Minibinder substitutions against Immunity protein 8

The starting design is an 84-residue helical minibinder that lays its first and third helices across the strands and neighbouring loops of its target, Immunity protein 8 from Moraxella cuniculi. All structures and binding effects described here are computed predictions, not measurements.

Target: MQAILKEIYAADADIVLTKYQPEDPDFFDLDLCLLIGASDKEGADIFYLTICTPKWFDEQNFKAPVRGYLLVDCFNLDQIKTKIQHCIEQASGNSWHEIANQINQFALWEFDNYQ

Starting design: MTEEEERRARRLIRVVLIRALRLLARGDLSPSEAFEEAKDAIVDELGDPEERKLFNEVAYAKSDRFIRSLERMFELRRRLRREQ

This is the structural model for those sequences.
């Protein structure tokens, strides 16, 4: 069973990813909703992931460990999709629940803390 | 509002969206109900009146677009999970 990215959207409904251009290519963040499911089955679960540049991340001055961020050098939708797919492909297991729990380590799963 | 204040408010909106997604996973609420419940919970957790005010301003200004995003995601999820 392998996880695949089936759909990707900006969490802000006014943003169309294929047209998105950050005002500063070196300083931005963008919240994403990811639909990820098994390659051989219908369906997907929702995962939340923020992409951002290193400069933006540093500016936040986080005081505690964080997860759910993916650092990128610039906004390139195809490269972002490829990087996400490579990350989720590393998850393995005998059930979707096992795979989704591994993805939850870096992207926030809708069913985290639900079960 | 300063850039720093706006960034802090956006981080709180991120928390609201994540909490709303998890409320929707229970199946009891509509996207708008889940967003409002998550928003109210975060407001109740904020102790600083200045943070409450800032958060409410950003959440109010952005609520429609985020509720529409939740609606789209759950509609697409329903299509993808459909048996027939």
């Amino acid at each position: 069973m392998q996880a695949i990215l089936k759909e990707i959207y900006a969490a802000d409904a006014d943003i169309v990813l294929t047209k998105y251009q950050p005002e500063d290519p070196d300083f931005f963040d963008l919240d994403l909703c990811l639909l990820i499911g098994a390659s051989d089955k219908e369906g997907a679960d929702i995962f939340y992931l923020t992409i951002c540049t290193p400069k933006w991340f540093d500016e936040q001055n986080f005081k505690a460990p964080v997860r759910g961020y993916l650092l990128v050098d610039c906004f390139n939708l195809d490269q972002i999709k490829t990087k996400i797919q490579h990350c989720i492909e590393q998850a393995s297991g005998n059930s979707w629940h096992e795979i989704a729990n591994q993805i939850n380590q870096f992207a926030l799963w809708e069913f985290d803390n639900y079960q | 509002m300063t850039e720093e204040e706006e960034r802090r408010a956006r981080r709180l909106i991120r928390v609201v969206l994540i909490r709303a997604l998890r409320l929707l996973a229970r199946g009891d609420l509509s996207p708008s109900e889940a967003f409002e419940e998550a928003k109210d919970a975060i407001v109740d957790e904020l102790g600083d009146p200045e943070e409450r005010k800032l958060f409410n301003e950003v959440a109010y200004a952005k609520s429609d677009r985020f509720i529409r995003s939740l609606e789209r995601m759950f509609e697409l999820r329903r299509r993808l999970r459909r048996e027939q």

Binder I18, L21, M73 and F74 cover a hydrophobic patch that includes target Y9, C33, I46 and Y48. Around it, binder arginines pair with target acids such as D12, D14, D29 and E110. Each variant is made from, and compared with, the parent sequence, meaning the best design so far.

The first variant combines R22->V and R26->W in helix 1. R22 forms a salt bridge with target D112 and a hydrogen bond to the W109 backbone, while R26 grazes target Y114. Predicted binding probably goes down, and the parent stays. No reliable pose emerges, but losing the polar contacts of R22 is a plausible cause.

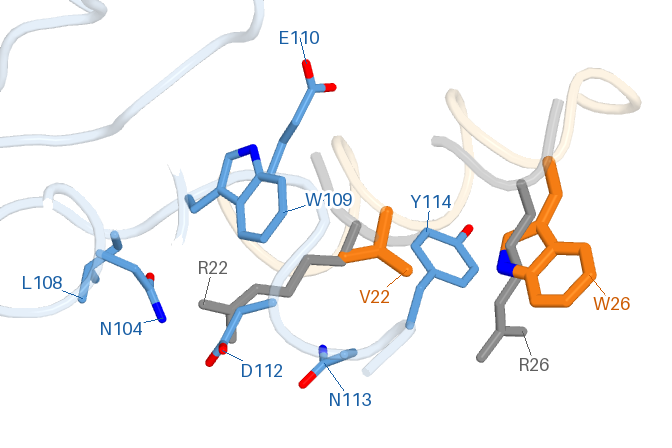
R22->V and R26->W near target W109, D112 and Y114, with old side chains gray, new ones orange and target residues blue. The close-ups each come from a single predicted structure, whose polar contacts are dashed; a bond that most other predictions lack is treated as absent in the text.

R22->I changes the same arginine, alongside R65->Q in helix 3, where R65 pairs with target D12 and D14. This binder is predicted to underperform the parent and is set aside. Its placement is uncertain, though removing two positive charges may weaken attraction to this acidic surface.

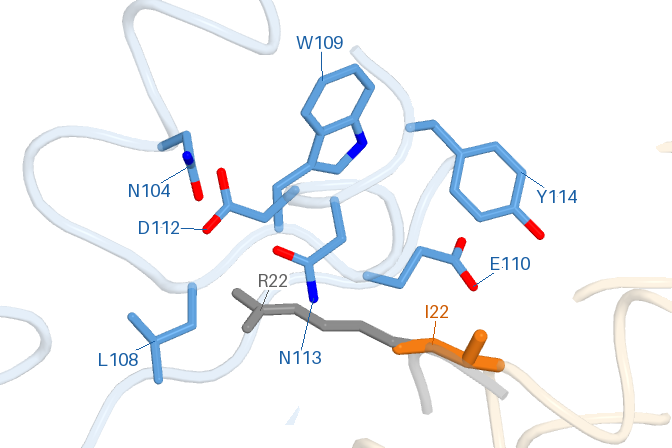
R22->I beside target W109, E110 and D112.

R14->N and L76->A replace a helix 1 arginine touching target Y48 and T50 and a helix 3 leucine resting on target Y9. Modelled binding is essentially unchanged, so the parent stays. N14 still touches Y48 and hydrogen-bonds to target D31, and A76 still reaches Y9, which may explain the tolerance.

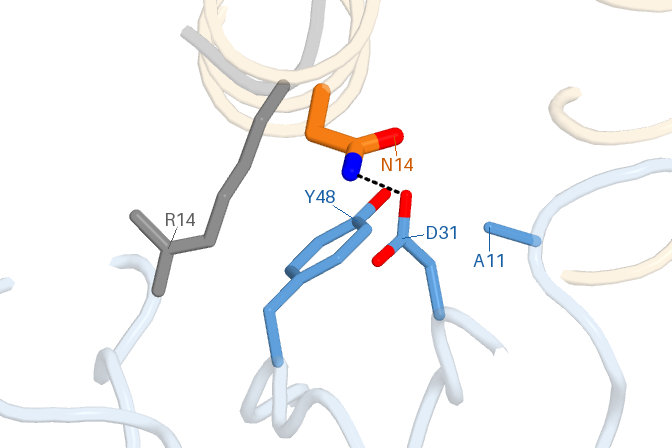
R14->N near target A11, D31 and Y48, with the old binder overlaid on the new pose.

R65->H and R81->Y alter opposite ends of helix 3, where R65 pairs with target D12 and D14, and R81 with target D45. The predicted hold is looser, and neither is kept. The variant cannot be placed with confidence, so the lost salt bridges are only a likely explanation.

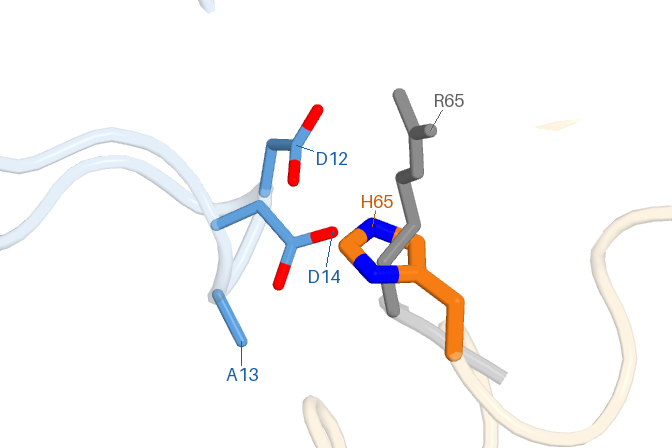
R65->H beside target D12, A13 and D14.

R26->H and L76->R replace residues that brush target Y114 and lie against target Y9, respectively. Predicted binding goes up, and both carry forward. H26 hydrogen-bonds to Y114, while R76 keeps the Y9 contact and adds a salt bridge to target E7. Arginine probably suits this spot because its stem can cover the ring while its tip meets the acid, though either substitution may contribute.

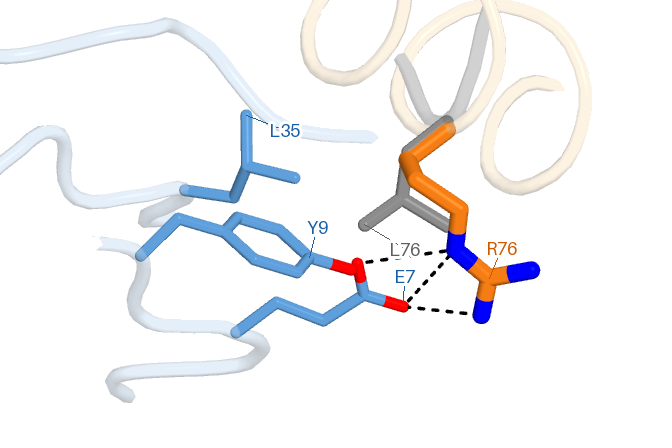
L76->R beside target E7, Y9 and L35.

L21->G removes a helix 1 side chain lying on target I46 and E110, and E83->L replaces an acid near the binder's end that has no steady partner. This binder is predicted to outperform the parent and replaces it. L83 meets target G37, G43, A44 and W96, G21 only grazes Y48, and binder L17 settles on target A11. The added packing, or one less negative charge, may outweigh the lost leucine.

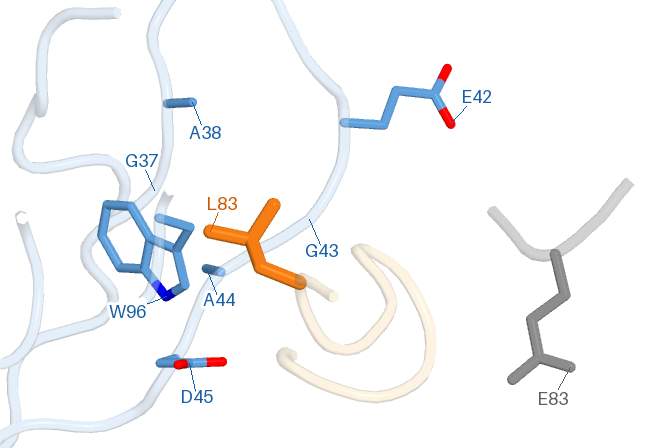
E83->L near target G37, G43, A44 and W96, with the old binder overlaid on the new pose.

R7->Y and R68->D replace arginines in helices 1 and 3 that pair with target E59 and D14, respectively. Computed binding deteriorates, and the parent stays. Y7 scarcely reaches target F27, and D68 finds no lasting partner. Both salt bridges are gone, and the target's acidic loop may also repel the aspartate.

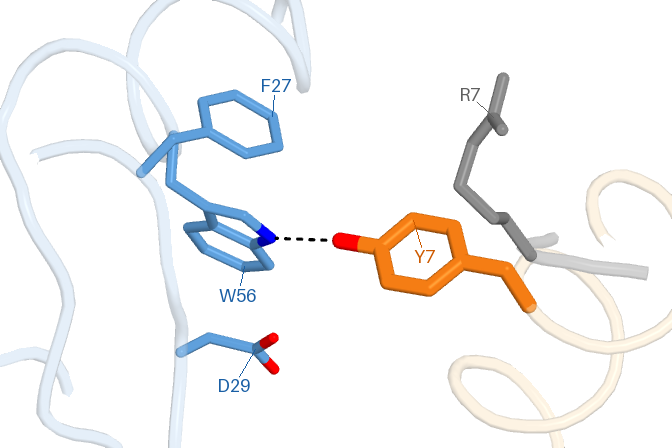
R7->Y near target F27, D29 and W56, with the old binder overlaid on the new pose.

R11->Q changes a helix 1 residue touching target Q60 and F62, and S69->G removes a helix 3 serine hydrogen-bonded to the target A11 backbone. The modelled hold is tighter, and both are kept. Q11 retains a hydrogen bond to Q60, while G69 lightly touches target A11 and A13. Glycine may let the helix sit more comfortably against that loop, but the contacts do not clearly explain the gain.

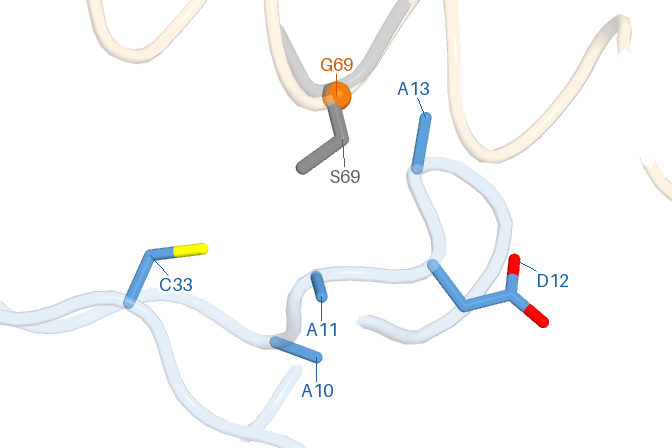
S69->G beside target A11, D12 and A13.

G21->W and F66->Y enlarge the glycine near target Y48 and add a hydroxyl to the helix 3 ring on target A11 and D12. Predicted binding goes down, and neither is kept. Y66 keeps the same partners. W21 reaches target C33, I46, F47 and Y48, but binder R14, L17 and R22 lose contacts, suggesting that the bulky ring displaces helix 1.

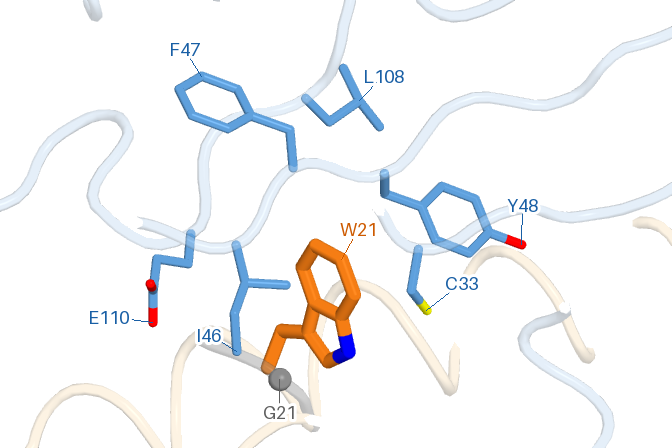
G21->W among target C33, I46, F47 and Y48.

G21->F changes that glycine again, together with R76->K at the arginine touching target E7 and Y9. This binder is predicted to underperform the parent by a wide margin and is dropped. F21 lies on target I46, F47, Y48 and E110, yet binder R14 and L17 again lose contacts, and K76 lacks the E7 salt bridge. Crowding and the missing charge pair may compound each other.

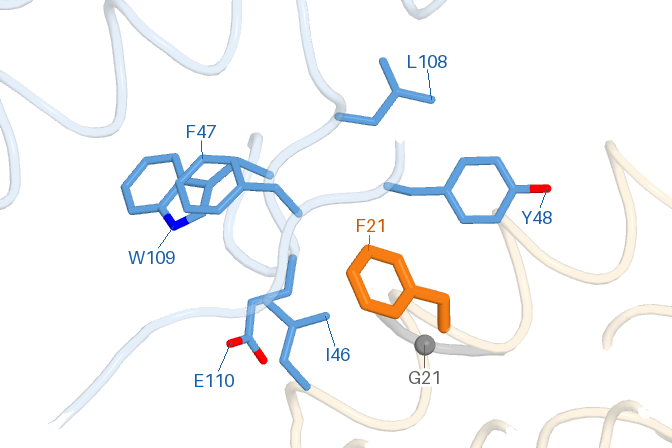
G21->F among target I46, F47, Y48 and E110.

F66->N and M73->E make two helix 3 residues polar: F66 covers target A11 and D12, and M73 covers target Y9, C33, L35 and I46. Computed binding deteriorates sharply, and the parent stays. N66 has no steady contact. E73 hydrogen-bonds to target Y48, which probably cannot repay the cost of putting a charge on a hydrophobic patch.

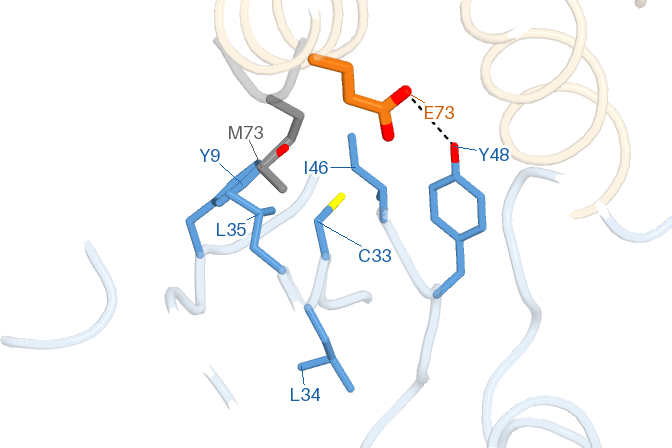
M73->E among target Y9, C33, L35, I46 and Y48.

G69->W and R72->F put rings in place of the glycine beside target A11 and the arginine touching target Y9 and the A10 backbone. The predicted hold is far looser, and both are dropped. W69 contacts target A10, A11, D12, C33 and Y48, and F72 keeps only Y9. Binder R65 loses its backbone hydrogen bond to target A13, so the added bulk may pry helix 3 from the loop.

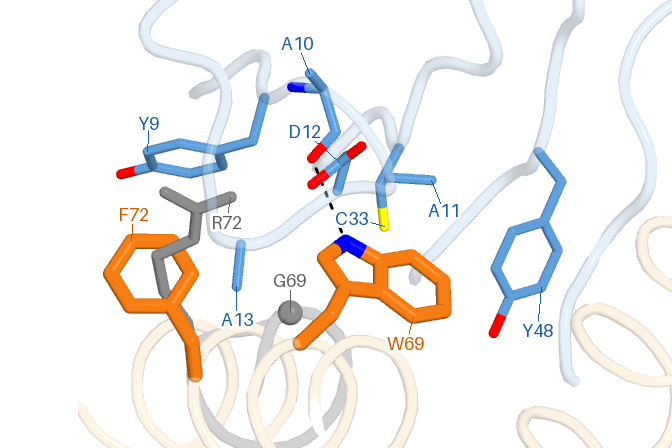
G69->W and R72->F near target Y9, A10, A11 and Y48.

F66->Y returns over target A11 and D12, now with L83->V at a leucine that in this parent only skims target E42. Predicted binding moves little either way, and the parent stays. Both residues keep their predecessors' contacts. Tyrosine thus seems tolerated at 66, pointing to W21 as the likelier cause of the earlier decline.

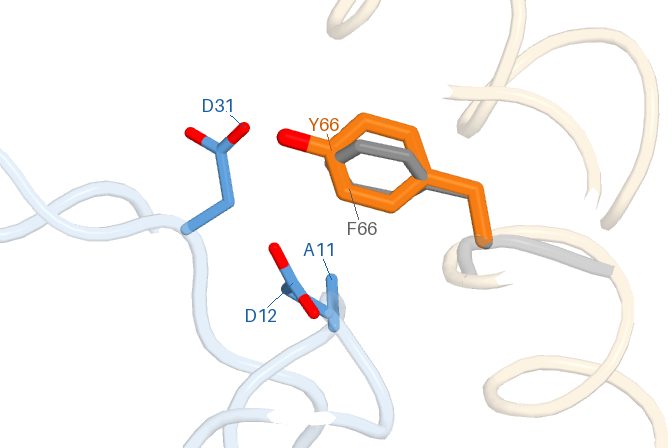
F66->Y beside target A11, D12 and D31.

I42->V alters a helix 2 residue with no steady target contact, and M73->I alters the methionine on target Y9, C33, L35 and I46. This binder is predicted to outperform the parent, and both carry forward. V42 stays off the interface, I73 keeps the same partners, and binder R76 gains a hydrogen bond to target Y9. The less flexible isoleucine may fit more snugly, although an indirect effect of V42 is possible.

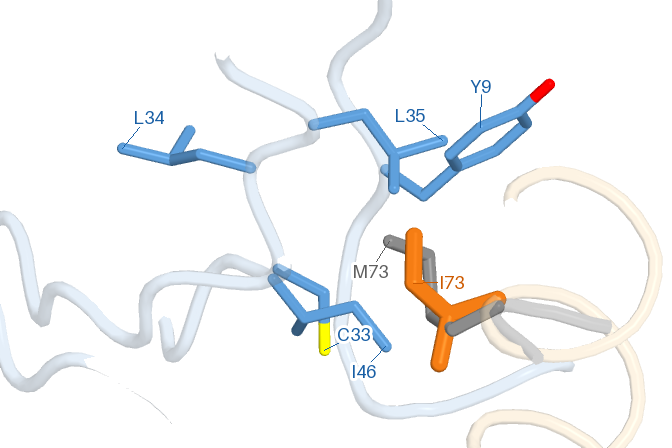
M73->I among target Y9, C33, L35 and I46.

R22->Q replaces the arginine on target W109, E110 and D112, and L80->Y a helix 3 leucine on target E7, L35 and G43. Modelled binding persists about unchanged, and neither is adopted. Q22 keeps the W109 backbone hydrogen bond, which valine and isoleucine side chains cannot form. Y80 hydrogen-bonds to E7, but binder R81 loses target A44 and D45, so gains and losses may cancel.

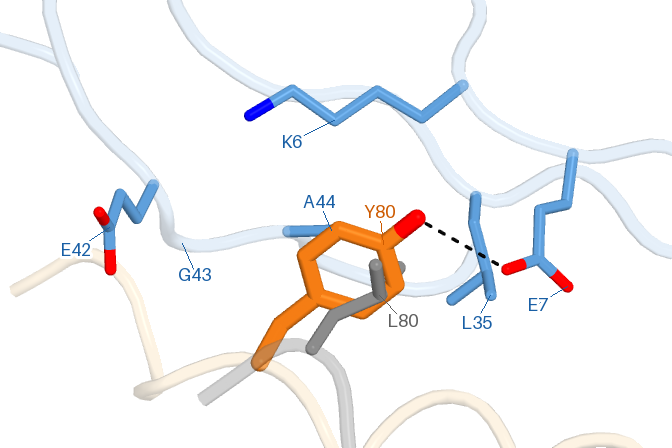
L80->Y near target K6, E7, L35 and G43.

H26->Q and R82->A change peripheral residues: H26 now has no lasting target contact, and R82 only brushes target E42. The predicted hold is neither tighter nor looser, and the parent stays. Neither new residue engages the target, suggesting that these positions contribute little here.

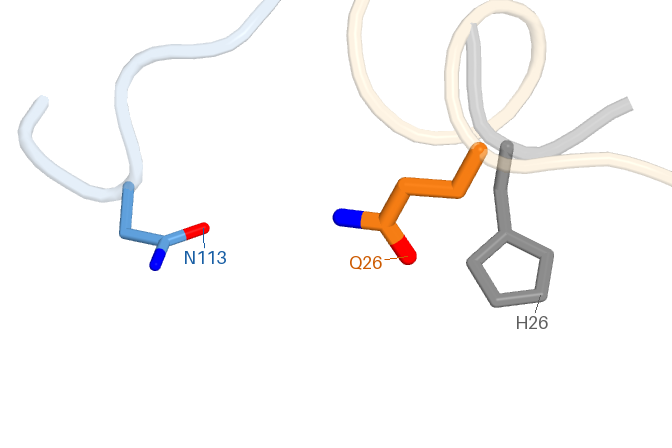
H26->Q near target N113.

L17->M and G21->M change adjacent turns of helix 1, where L17 rests on target A11 and G21 grazes target Y48. Predicted binding goes up, and both are kept. M17 spans A11 and Y48, and M21 covers target I46, Y48 and E110. Flexible, unbranched methionine may fill this space more easily than leucine or a rigid ring, though the two substitutions cannot be credited separately.

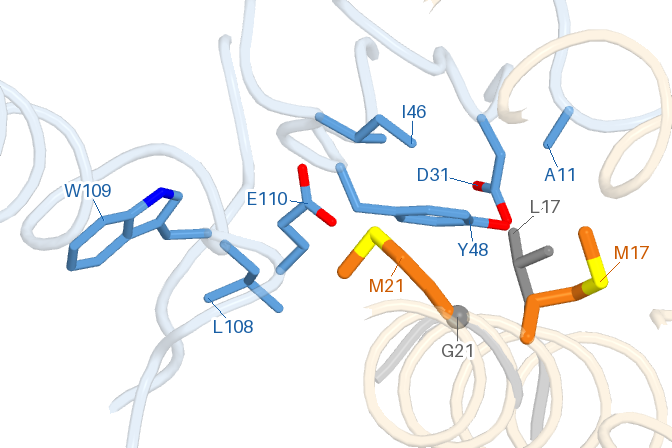
L17->M and G21->M near target A11, I46, Y48 and E110.

That variant is the best overall, with a confidently modelled interface and far better predicted binding than the start. Its net substitutions are R11->Q, L17->M, L21->M, R26->H, I42->V, S69->G, M73->I, L76->R and E83->L.

Final design: MTEEEERRARQLIRVVMIRAMRLLAHGDLSPSEAFEEAKDAVVDELGDPEERKLFNEVAYAKSDRFIRGLERIFERRRRLRRLQ

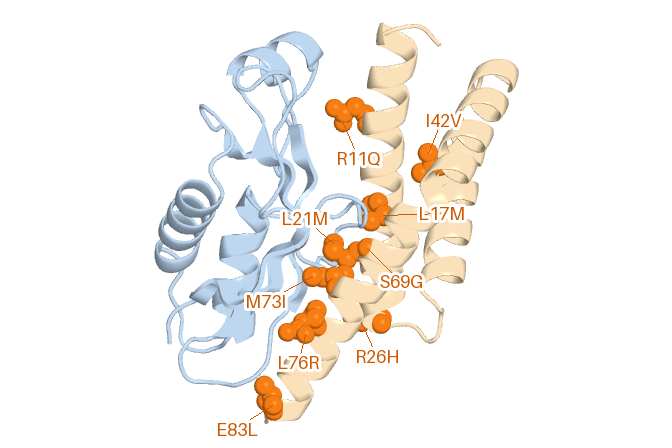
The whole final complex, with the target pale blue, the binder pale orange and side chains that differ from the start as orange spheres.

Against this target, the predictions favor a hydrophobic centre with a positively charged rim. Methionines at binder 17 and 21 and isoleucine at 73 cover the strand face together with I18 and F74, while phenylalanine or tyrosine at 66 and glycine at 69 suit the loop around target A11. Binder arginines at 7, 65, 68, 76 and 81 meet target acids, as do those at 10, 14 and 77, and position 22 appears to need a hydrogen-bond donor for the target W109 backbone.

Since the substitutions come in pairs, these preferences are inferences. The predictions disfavor aromatic rings at binder 21 or 69, a charge at 73, a small polar residue at 66, and giving up the arginines that face target E7, D12 and D14. A larger side chain seems to help only when its neighbours can largely keep their own contacts.